Tuning a minibinder against the ribonuclease P protein component

The starting design is a 79-residue minibinder set against the ribonuclease P protein component from Effusibacillus.

Starting binder: EEEFVELSPEITRELAKRQDNPEAAKEFLRSQGFDIDAAPDLSDYEFDGDDDNPATMLFLYFIIYVIDLMFRKKKKLLQ

Target: MNSIHRLKDNRDFQKVFQKGKSFANRYLVLYHAPNQLDHYRVGFSVSKKVGNAVVRNRVKRYLREAVRAEGPDPSLPVDFVIIARPSSAGLDFDGFRKNLVHLLMKTGYIKKESRVNK

Co-folded model of the target and the binder:
């Protein structure tokens, strides 16, 4: 695992959905719940209406890279599930990064400004 | 300011409890005032995710539909 711990077990997804809280914007849904580990984990799900398998795999890659770039402290004991809504089909990497930051800030787990241009 | 919604933890929790029983999930949503009978076909909301369990797909279907309704309602109030 290149630097992101993945949430893949159905039981872990269930715990996040049952115990967790969520925020949604136009493009993404972010679930989050405490875990009992010493690091955060992330699960991804992409609506099939986003596109074909090639497009959906690209979206998953963009989300993984966005988490790698903008994710919270590696030691945060929280599980996340990130869901790409159909409207996200046209976003590029910066679009996914910006919208993930928006939701992460609503949770309070990151405190970075929303600067999108450098 | 970017638009967002916060989904009720109670609705999420109750849908998760009913993730393998679509009729029970629909009944719960009706009791909460959602027009679930107008919801699109399940095939229109399939997901390609890290968890490929069918129950997770059903849960996400209902969650995404509820979120869509919340944004639609919020947009209507701003008009």
């Amino acid at each position: 695992m290149n630097s992101i711990h993945r949430l893949k077990d159905n039981r872990d997804f269930q715990k996040v959905f049952q115990k967790g809280k969520s925020f949604a914007n136009r493009y993404l849904v972010l679930y989050h719940a405490p875990n009992q580990l010493d690091h955060y984990r992330v699960g991804f799900s992409v609506s099939k209406k986003v596109g074909n398998a090639v497009v959906r795999n690209r979206v998953k890659r963009y989300l993984r890279e966005a988490v790698r770039a903008e994710g919270p402290d590696p030691s945060l004991p929280v599980d996340f599930v990130i869901i790409a809504r159909p409207s996200s089909a046209g976003l590029d990497f910066d679009g996914f990064r910006k919208n993930l930051v928006h939701l992460l800030m609503k949770t309070g787990y990151i405190k970075k400004e929303s600067r999108v241009n450098k | 300011e970017e638009e967002f919604v916060e989904l009720s933890p109670e609705i999420t929790r109750e849908l998760a409890k009913r993730q393998d029983n679509p009729e029970a999930a629909k009944e719960f949503l009706r009791s909460q005032g959602f027009d679930i009978d107008a919801a699109p076909d399940l095939s229109d909301y399939e997901f390609d995710g890290d968890d490929d369990n069918p129950a997770t797909m059903l849960f996400l279907y209902f969650i995404i539909y509820v979120i869509d309704l919340m944004f639609r309602k919020k947009k209507k109030l701003l008009q």

The binder's opening loop runs along target Ser22 to Ala24 and reaches His102 and Lys106. Its first and third helices cover target Phe17, Val29, Tyr31 and Ile83. An acidic stretch, binder Glu46 to Asp50, pairs with the backbone of target Phe44, Val46 and Lys48 amid several basic side chains.

All structures here, and all verdicts on whether binding improves, weakens or holds, are computed rather than measured. Each step mutates the parent sequence, meaning the best design so far.

What does Ile64Asp do in the binder's third helix?

Prediction: It gives a better predicted binder and is carried forward. Isoleucine only grazes target Val29, Ile83 and Arg85, whereas aspartate forms a salt bridge with Arg85. Binder Ile67 also replaces Phe71 against that arginine. A charge partner probably suits this spot better than a loosely fitted hydrophobic group.

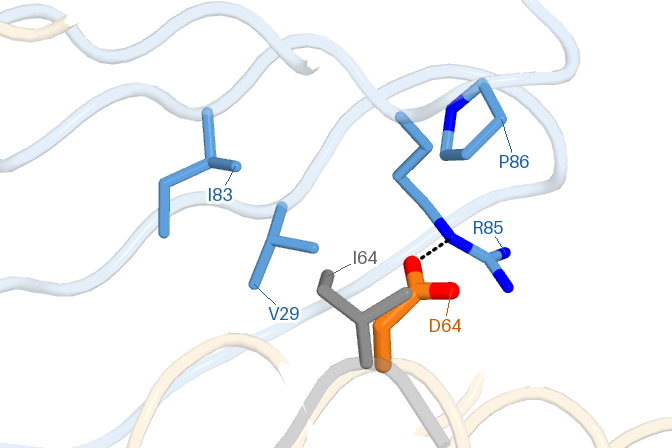
Ile64Asp, with the old side chain gray, the new one orange, and target Val29, Ile83, Arg85 and Pro86 blue. Here and below, any dashes link polar atoms that lie close in one sampled model; the text follows the consensus of the predictions, so the two can differ.

How does Phe47Gln/Thr56Asp fare, in the strand and third helix?

Prediction: The variant is a comparable predicted binder, so the parent sequence stays. Position 47 gives up its packing on target Val46, Ser47 and Ile83, and position 56 its hydrogen bonds to target Asn10 and Gln14. New contacts, including a bond from binder Pro54's backbone to target Asn10, may compensate.

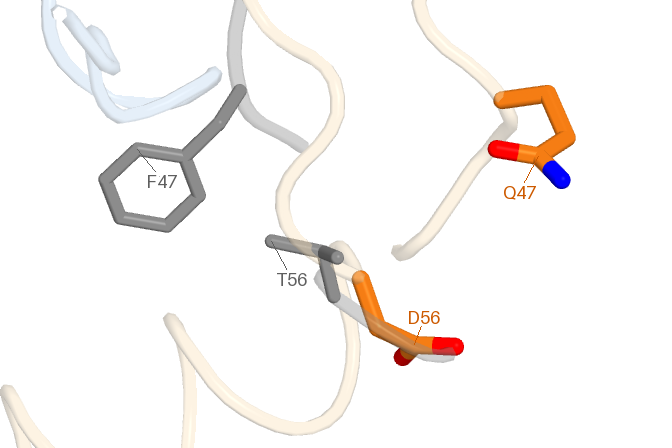
Phe47Gln/Thr56Asp, with the old binder laid onto the new pose.

What follows from Pro9Glu/Thr12Gln/Arg18Phe/Asp64Ile, in the first and third helices?

Prediction: This is a far poorer predicted binder, with no reliable placement on the target. It removes the salt bridge to target Arg85 and lengthens a residue that sat against target Phe17 and Tyr31. The starting design docks with Ile64, so the first-helix mutations probably contribute.

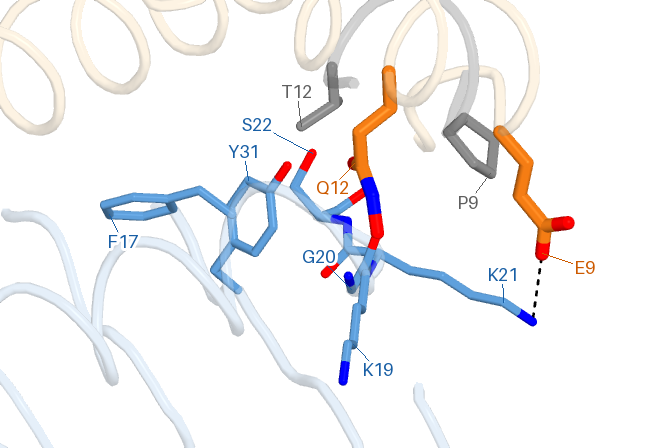
Thr12Gln and Pro9Glu with target Phe17, Lys19 to Ser22, and Tyr31.

Does Glu3Ile matter in the opening loop?

Prediction: Predicted binding is about the same. Both side chains merely brush target Asn25 and His102, which suggests little rests on the charge here.

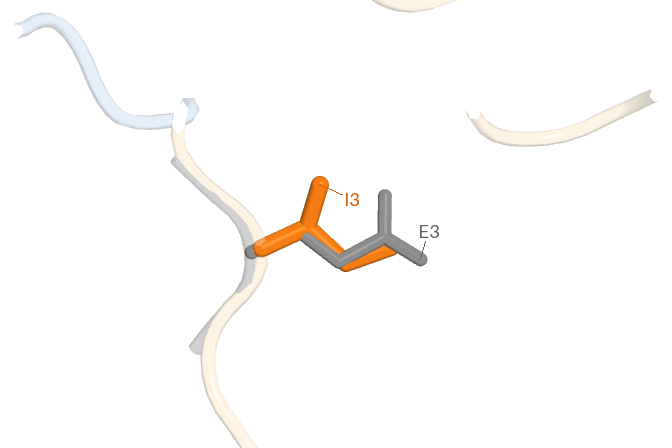
A close view of Glu3Ile.

What about the two loop mutations Glu6Ala/Gln19Pro?

Prediction: They make neither a better nor a poorer predicted binder. Ala6 still lies against target Phe23. Proline cannot keep Gln19's hydrogen bond to target Gln14, so that bond appears dispensable.

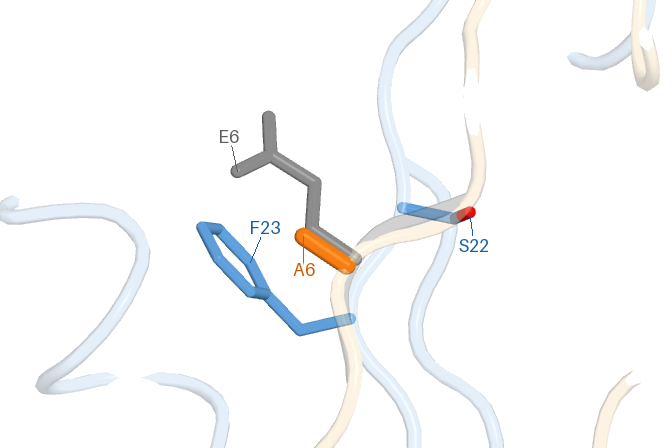
Glu6Ala beside target Ser22 and Phe23.

What happens when Gly49Ala adds a methyl group to the strand?

Prediction: The result is an equivalent predicted binder. Like glycine, alanine only skims target Phe44, Ser45 and Lys60, so the methyl seems to fit without adding anything.

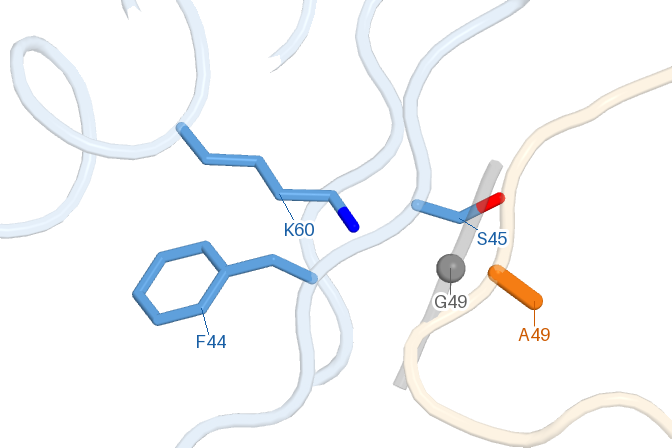
Gly49Ala with target Phe44, Ser45 and Lys60.

How does Phe47Gln behave alone?

Prediction: It is about level with the parent sequence as a predicted binder. The ring's contacts with target Val46, Ser47 and Ile83 disappear, as do salt bridges from binder Asp48 to target Lys60 and binder Asp50 to target Arg6. The contacts do not explain why this is tolerated.

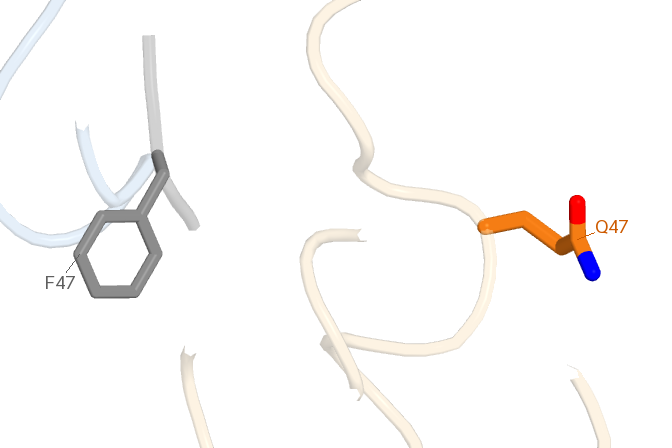
Phe47Gln, with the old binder superimposed on the new pose.

What comes of removing a loop hydroxyl with Tyr45Phe?

Prediction: A similar predicted binder results. Tyrosine rests on target Lys49, while phenylalanine meets Lys49 and Pro86 only lightly. A new hydrogen bond from binder Asn53 to target Asn10 may offset the looser fit.

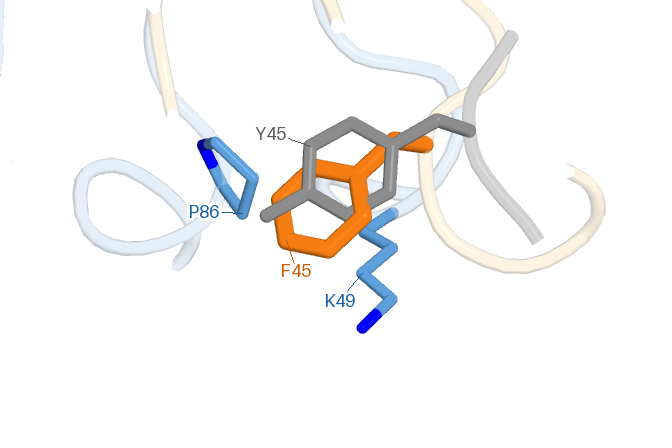
Tyr45Phe near target Lys49 and Pro86.

Where does Gln19Met/Gly49Ala lead?

Prediction: Predicted binding holds steady, and neither mutation is kept. Methionine trades the hydrogen bond to target Gln14 for packing against Gln14 and Phe17, apparently an even exchange. Binder Ala49 again makes only faint contact.

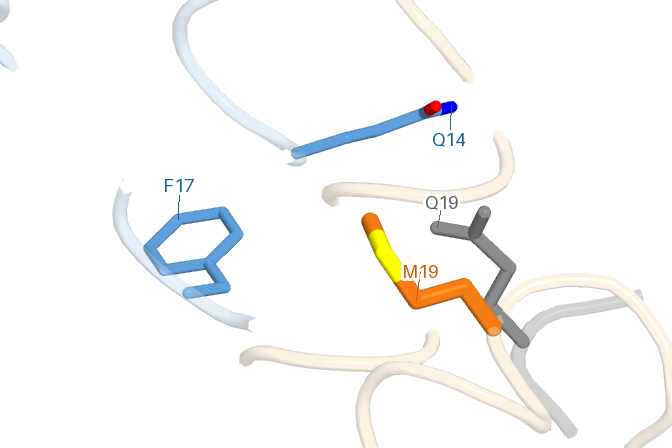
Gln19Met with target Gln14 and Phe17.

What if Asp51Glu/Phe71Trp enlarges a loop residue and a third-helix residue?

Prediction: The pair makes a poorer predicted binder. Glu51 stays on target Phe13 but loses aspartate's hydrogen bond and packing with target Asn10. Trp71 reaches target Arg26 as well as Asn25. The loss at Asn10 is a plausible cause, though this step cannot separate the two mutations.

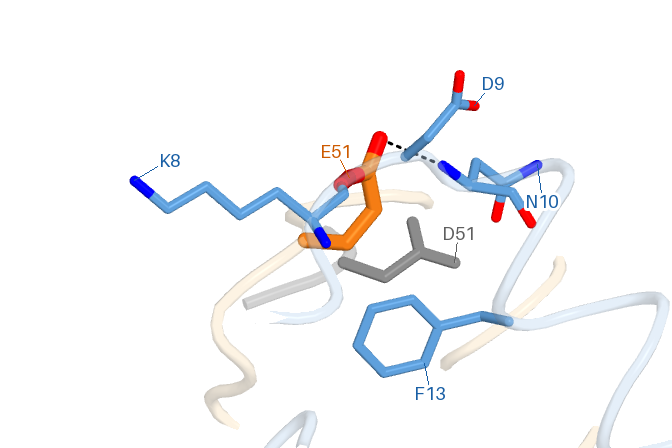
Asp51Glu with target Lys8, Asp9, Asn10 and Phe13.

How does the design respond to Glu3Asp/Val5Ala/Glu46Asp/Asp68Ile?

Prediction: It becomes a much poorer predicted binder, and no trustworthy docked arrangement emerges. In the parent sequence, loop residues Val5 and Glu46 pair with the backbone of target Ala24 and Lys48 respectively, and Glu46 also forms a salt bridge with that lysine. Shortening both may loosen two anchors, but the charges removed at binder positions 3 and 68 could matter too.

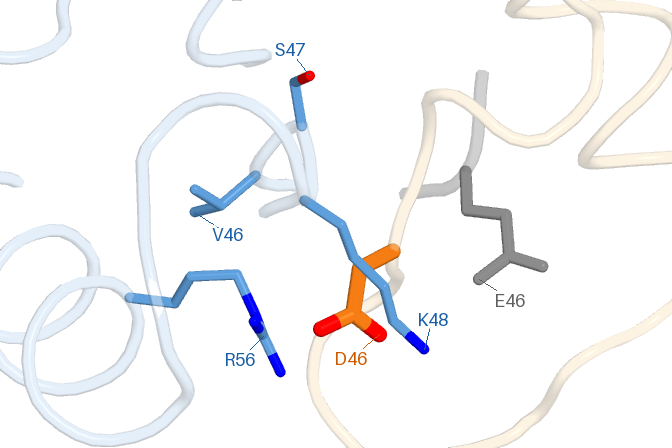
Glu46Asp, with the variant laid onto the earlier pose beside target Val46, Ser47, Lys48 and Arg56.

What is the effect of Thr56Lys in the third helix?

Prediction: The lysine variant is a poorer predicted binder. It keeps a hydrogen bond to target Asn10 but leaves Gln14 and Phe17 for Phe13. Farther off, binder Glu46 loses its backbone bond and salt bridge to target Lys48, although binder Asp44 gains contacts nearby. Since aspartate was tolerated at position 56, lysine's length or positive charge may be the trouble on this basic surface.

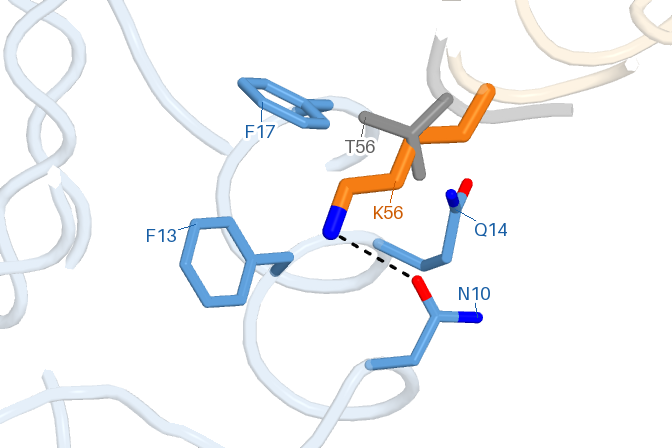
Thr56Lys among target Asn10, Phe13, Gln14 and Phe17.

What does Phe47Leu, a smaller hydrophobic residue in the strand, do?

Prediction: It leaves a comparable predicted binder and is not adopted. Leucine finds no lasting contact, and binder Glu46 and Asp48 lose their backbone bonds to target Lys48 and Val46. As with glutamine, the contacts do not account for the outcome.

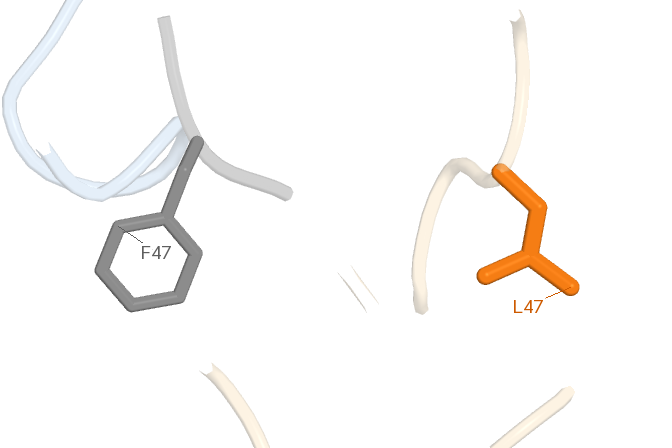
Phe47Leu, with the old binder overlaid on the new pose.

How does Glu2Pro/Phe4Tyr play out in the opening loop?

Prediction: This is a better predicted binder and becomes the parent sequence. Pro2 preserves the packing and backbone hydrogen bond with target His102. Tyr4 keeps target Phe23 and Lys106 and adds His102. Proline may stiffen the loop while tyrosine covers more surface, but neither is tested alone.

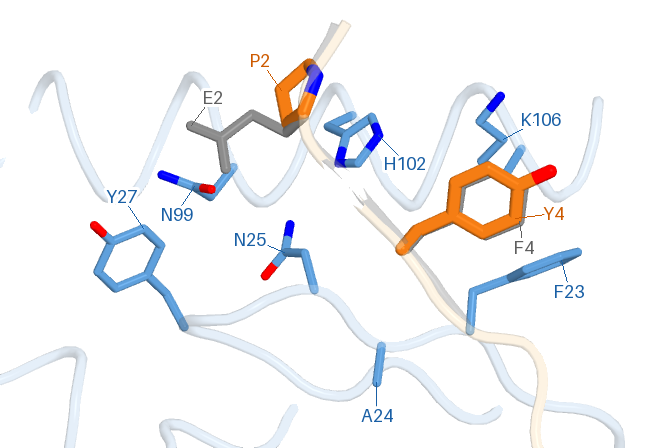
Phe4Tyr and Glu2Pro with target residues including Phe23, His102 and Lys106.

And what does Phe47Leu do in this parent sequence?

Prediction: Here it yields a poorer predicted binder. Leucine leaves the patch formed by target Val46, Ser47 and Ile83 for Phe13. The same two backbone bonds break, and binder Asp48 comes off target Arg56. The ring seems to help seat the strand, but similar losses were tolerated earlier, so the different outcome remains unexplained.

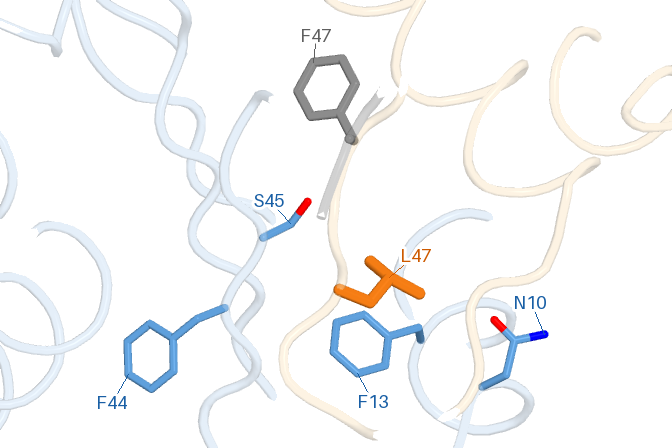
Phe47Leu, with the old binder laid onto the new pose near target Asn10, Phe13, Phe44 and Ser45.

What results from Glu6Asp/Gly49Leu/Asn53Arg/Leu60Phe?

Prediction: Together they give a poorer predicted binder. Asp6 stays on target Phe23, Leu49 gains Phe13, and Phe60, in the third helix, adds target Phe17 and Ser45. However, Arg53 loses asparagine's hold on target Asn10, and binder Asp50 loses contacts with target Phe13, Phe44 and Lys60. The added bulk may displace polar interactions worth more than the new packing.

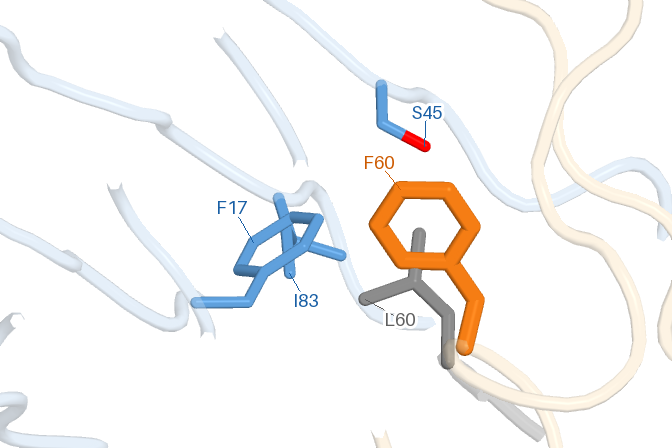
Leu60Phe with target Phe17, Ser45 and Ile83.

What results from Tyr4Trp/Leu7Ile/Gln19Asn/Phe71Leu?

Prediction: The variant is a better predicted binder, and all four mutations are carried forward. Trp4 offers a broader ring to target Phe23, His102 and Lys106, while Asn19 hydrogen-bonds to target Gln14, which Gln19 was by now only grazing. Ile7 and Leu71 make slight contact. Binder Glu1 takes over from Pro2 in bonding to target His102, and binder Thr12 and Asp64 gain hydrogen bonds to target Tyr31 and Arg85. The benefit may be spread across these adjustments.

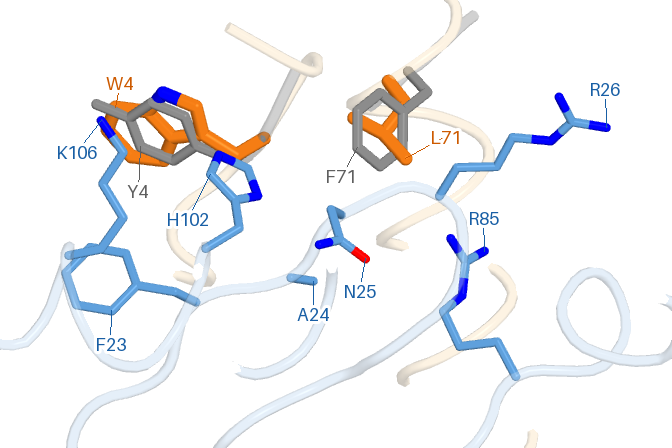
Tyr4Trp and Phe71Leu with target Phe23 to Arg26, Arg85, His102 and Lys106.

What does one extra methylene do in the loop mutation Asp50Glu?

Prediction: It produces a poorer predicted binder. Aspartate forms salt bridges with target Arg6 and Lys60, nestles against Phe13 and Phe44, and bonds to the Phe44 backbone. Glutamate retains only a glancing contact with Lys60. With charge unchanged, the site appears to select for length.

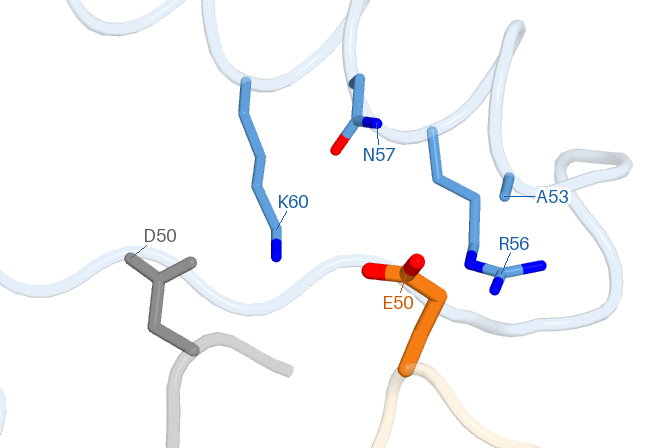
Asp50Glu, with the old binder laid onto the new pose near target Ala53, Arg56, Asn57 and Lys60.

The best design overall carries Glu2Pro/Phe4Trp/Leu7Ile/Gln19Asn/Ile64Asp/Phe71Leu. It is a far better predicted binder than the start, with a confidently modelled interface.

Final binder: EPEWVEISPEITRELAKRNDNPEAAKEFLRSQGFDIDAAPDLSDYEFDGDDDNPATMLFLYFIDYVIDLMLRKKKKLLQ

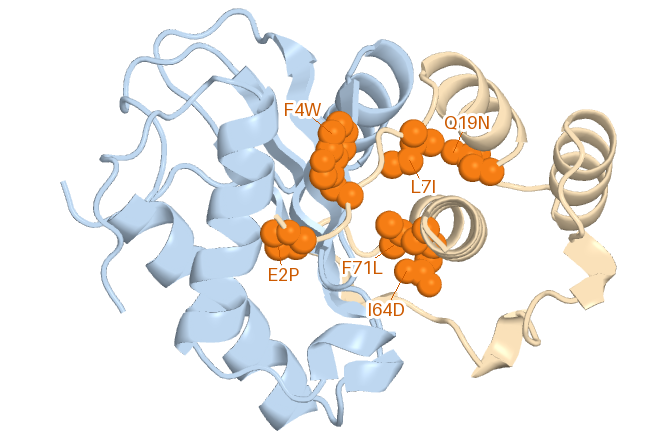
The final complex, with the target pale blue, the binder pale orange and side chains that differ from the start as orange spheres.

The predictions favor acidic binder residues placed precisely against this target's basic ones. Asp64 pairs with target Arg85, the only gain traced to a single mutation. Binder Glu46, Asp48 and the short Asp50 combine backbone pairing with salt bridges to target Lys48, Arg56, Lys60 and Arg6.

The favored designs also put a large aromatic residue at binder position 4, against target Phe23, His102 and Lys106, with proline at position 2, though these arrived alongside other mutations. They keep small polar residues at 51, 53 and 56 around target Asn10, and Thr12 with hydrophobic residues at 59, 60 and 67 over target Phe17, Val29, Tyr31 and Ile83. Phenylalanine is the safest choice at binder position 47, while positions 3, 6 and 19 tolerate some variety.

The predictions argue against lengthening Asp50 or placing lysine at 56. Less directly, they discourage crowding the acidic stretch, shortening Val5 and Glu46 together, or remodelling the first helix while giving up Asp64.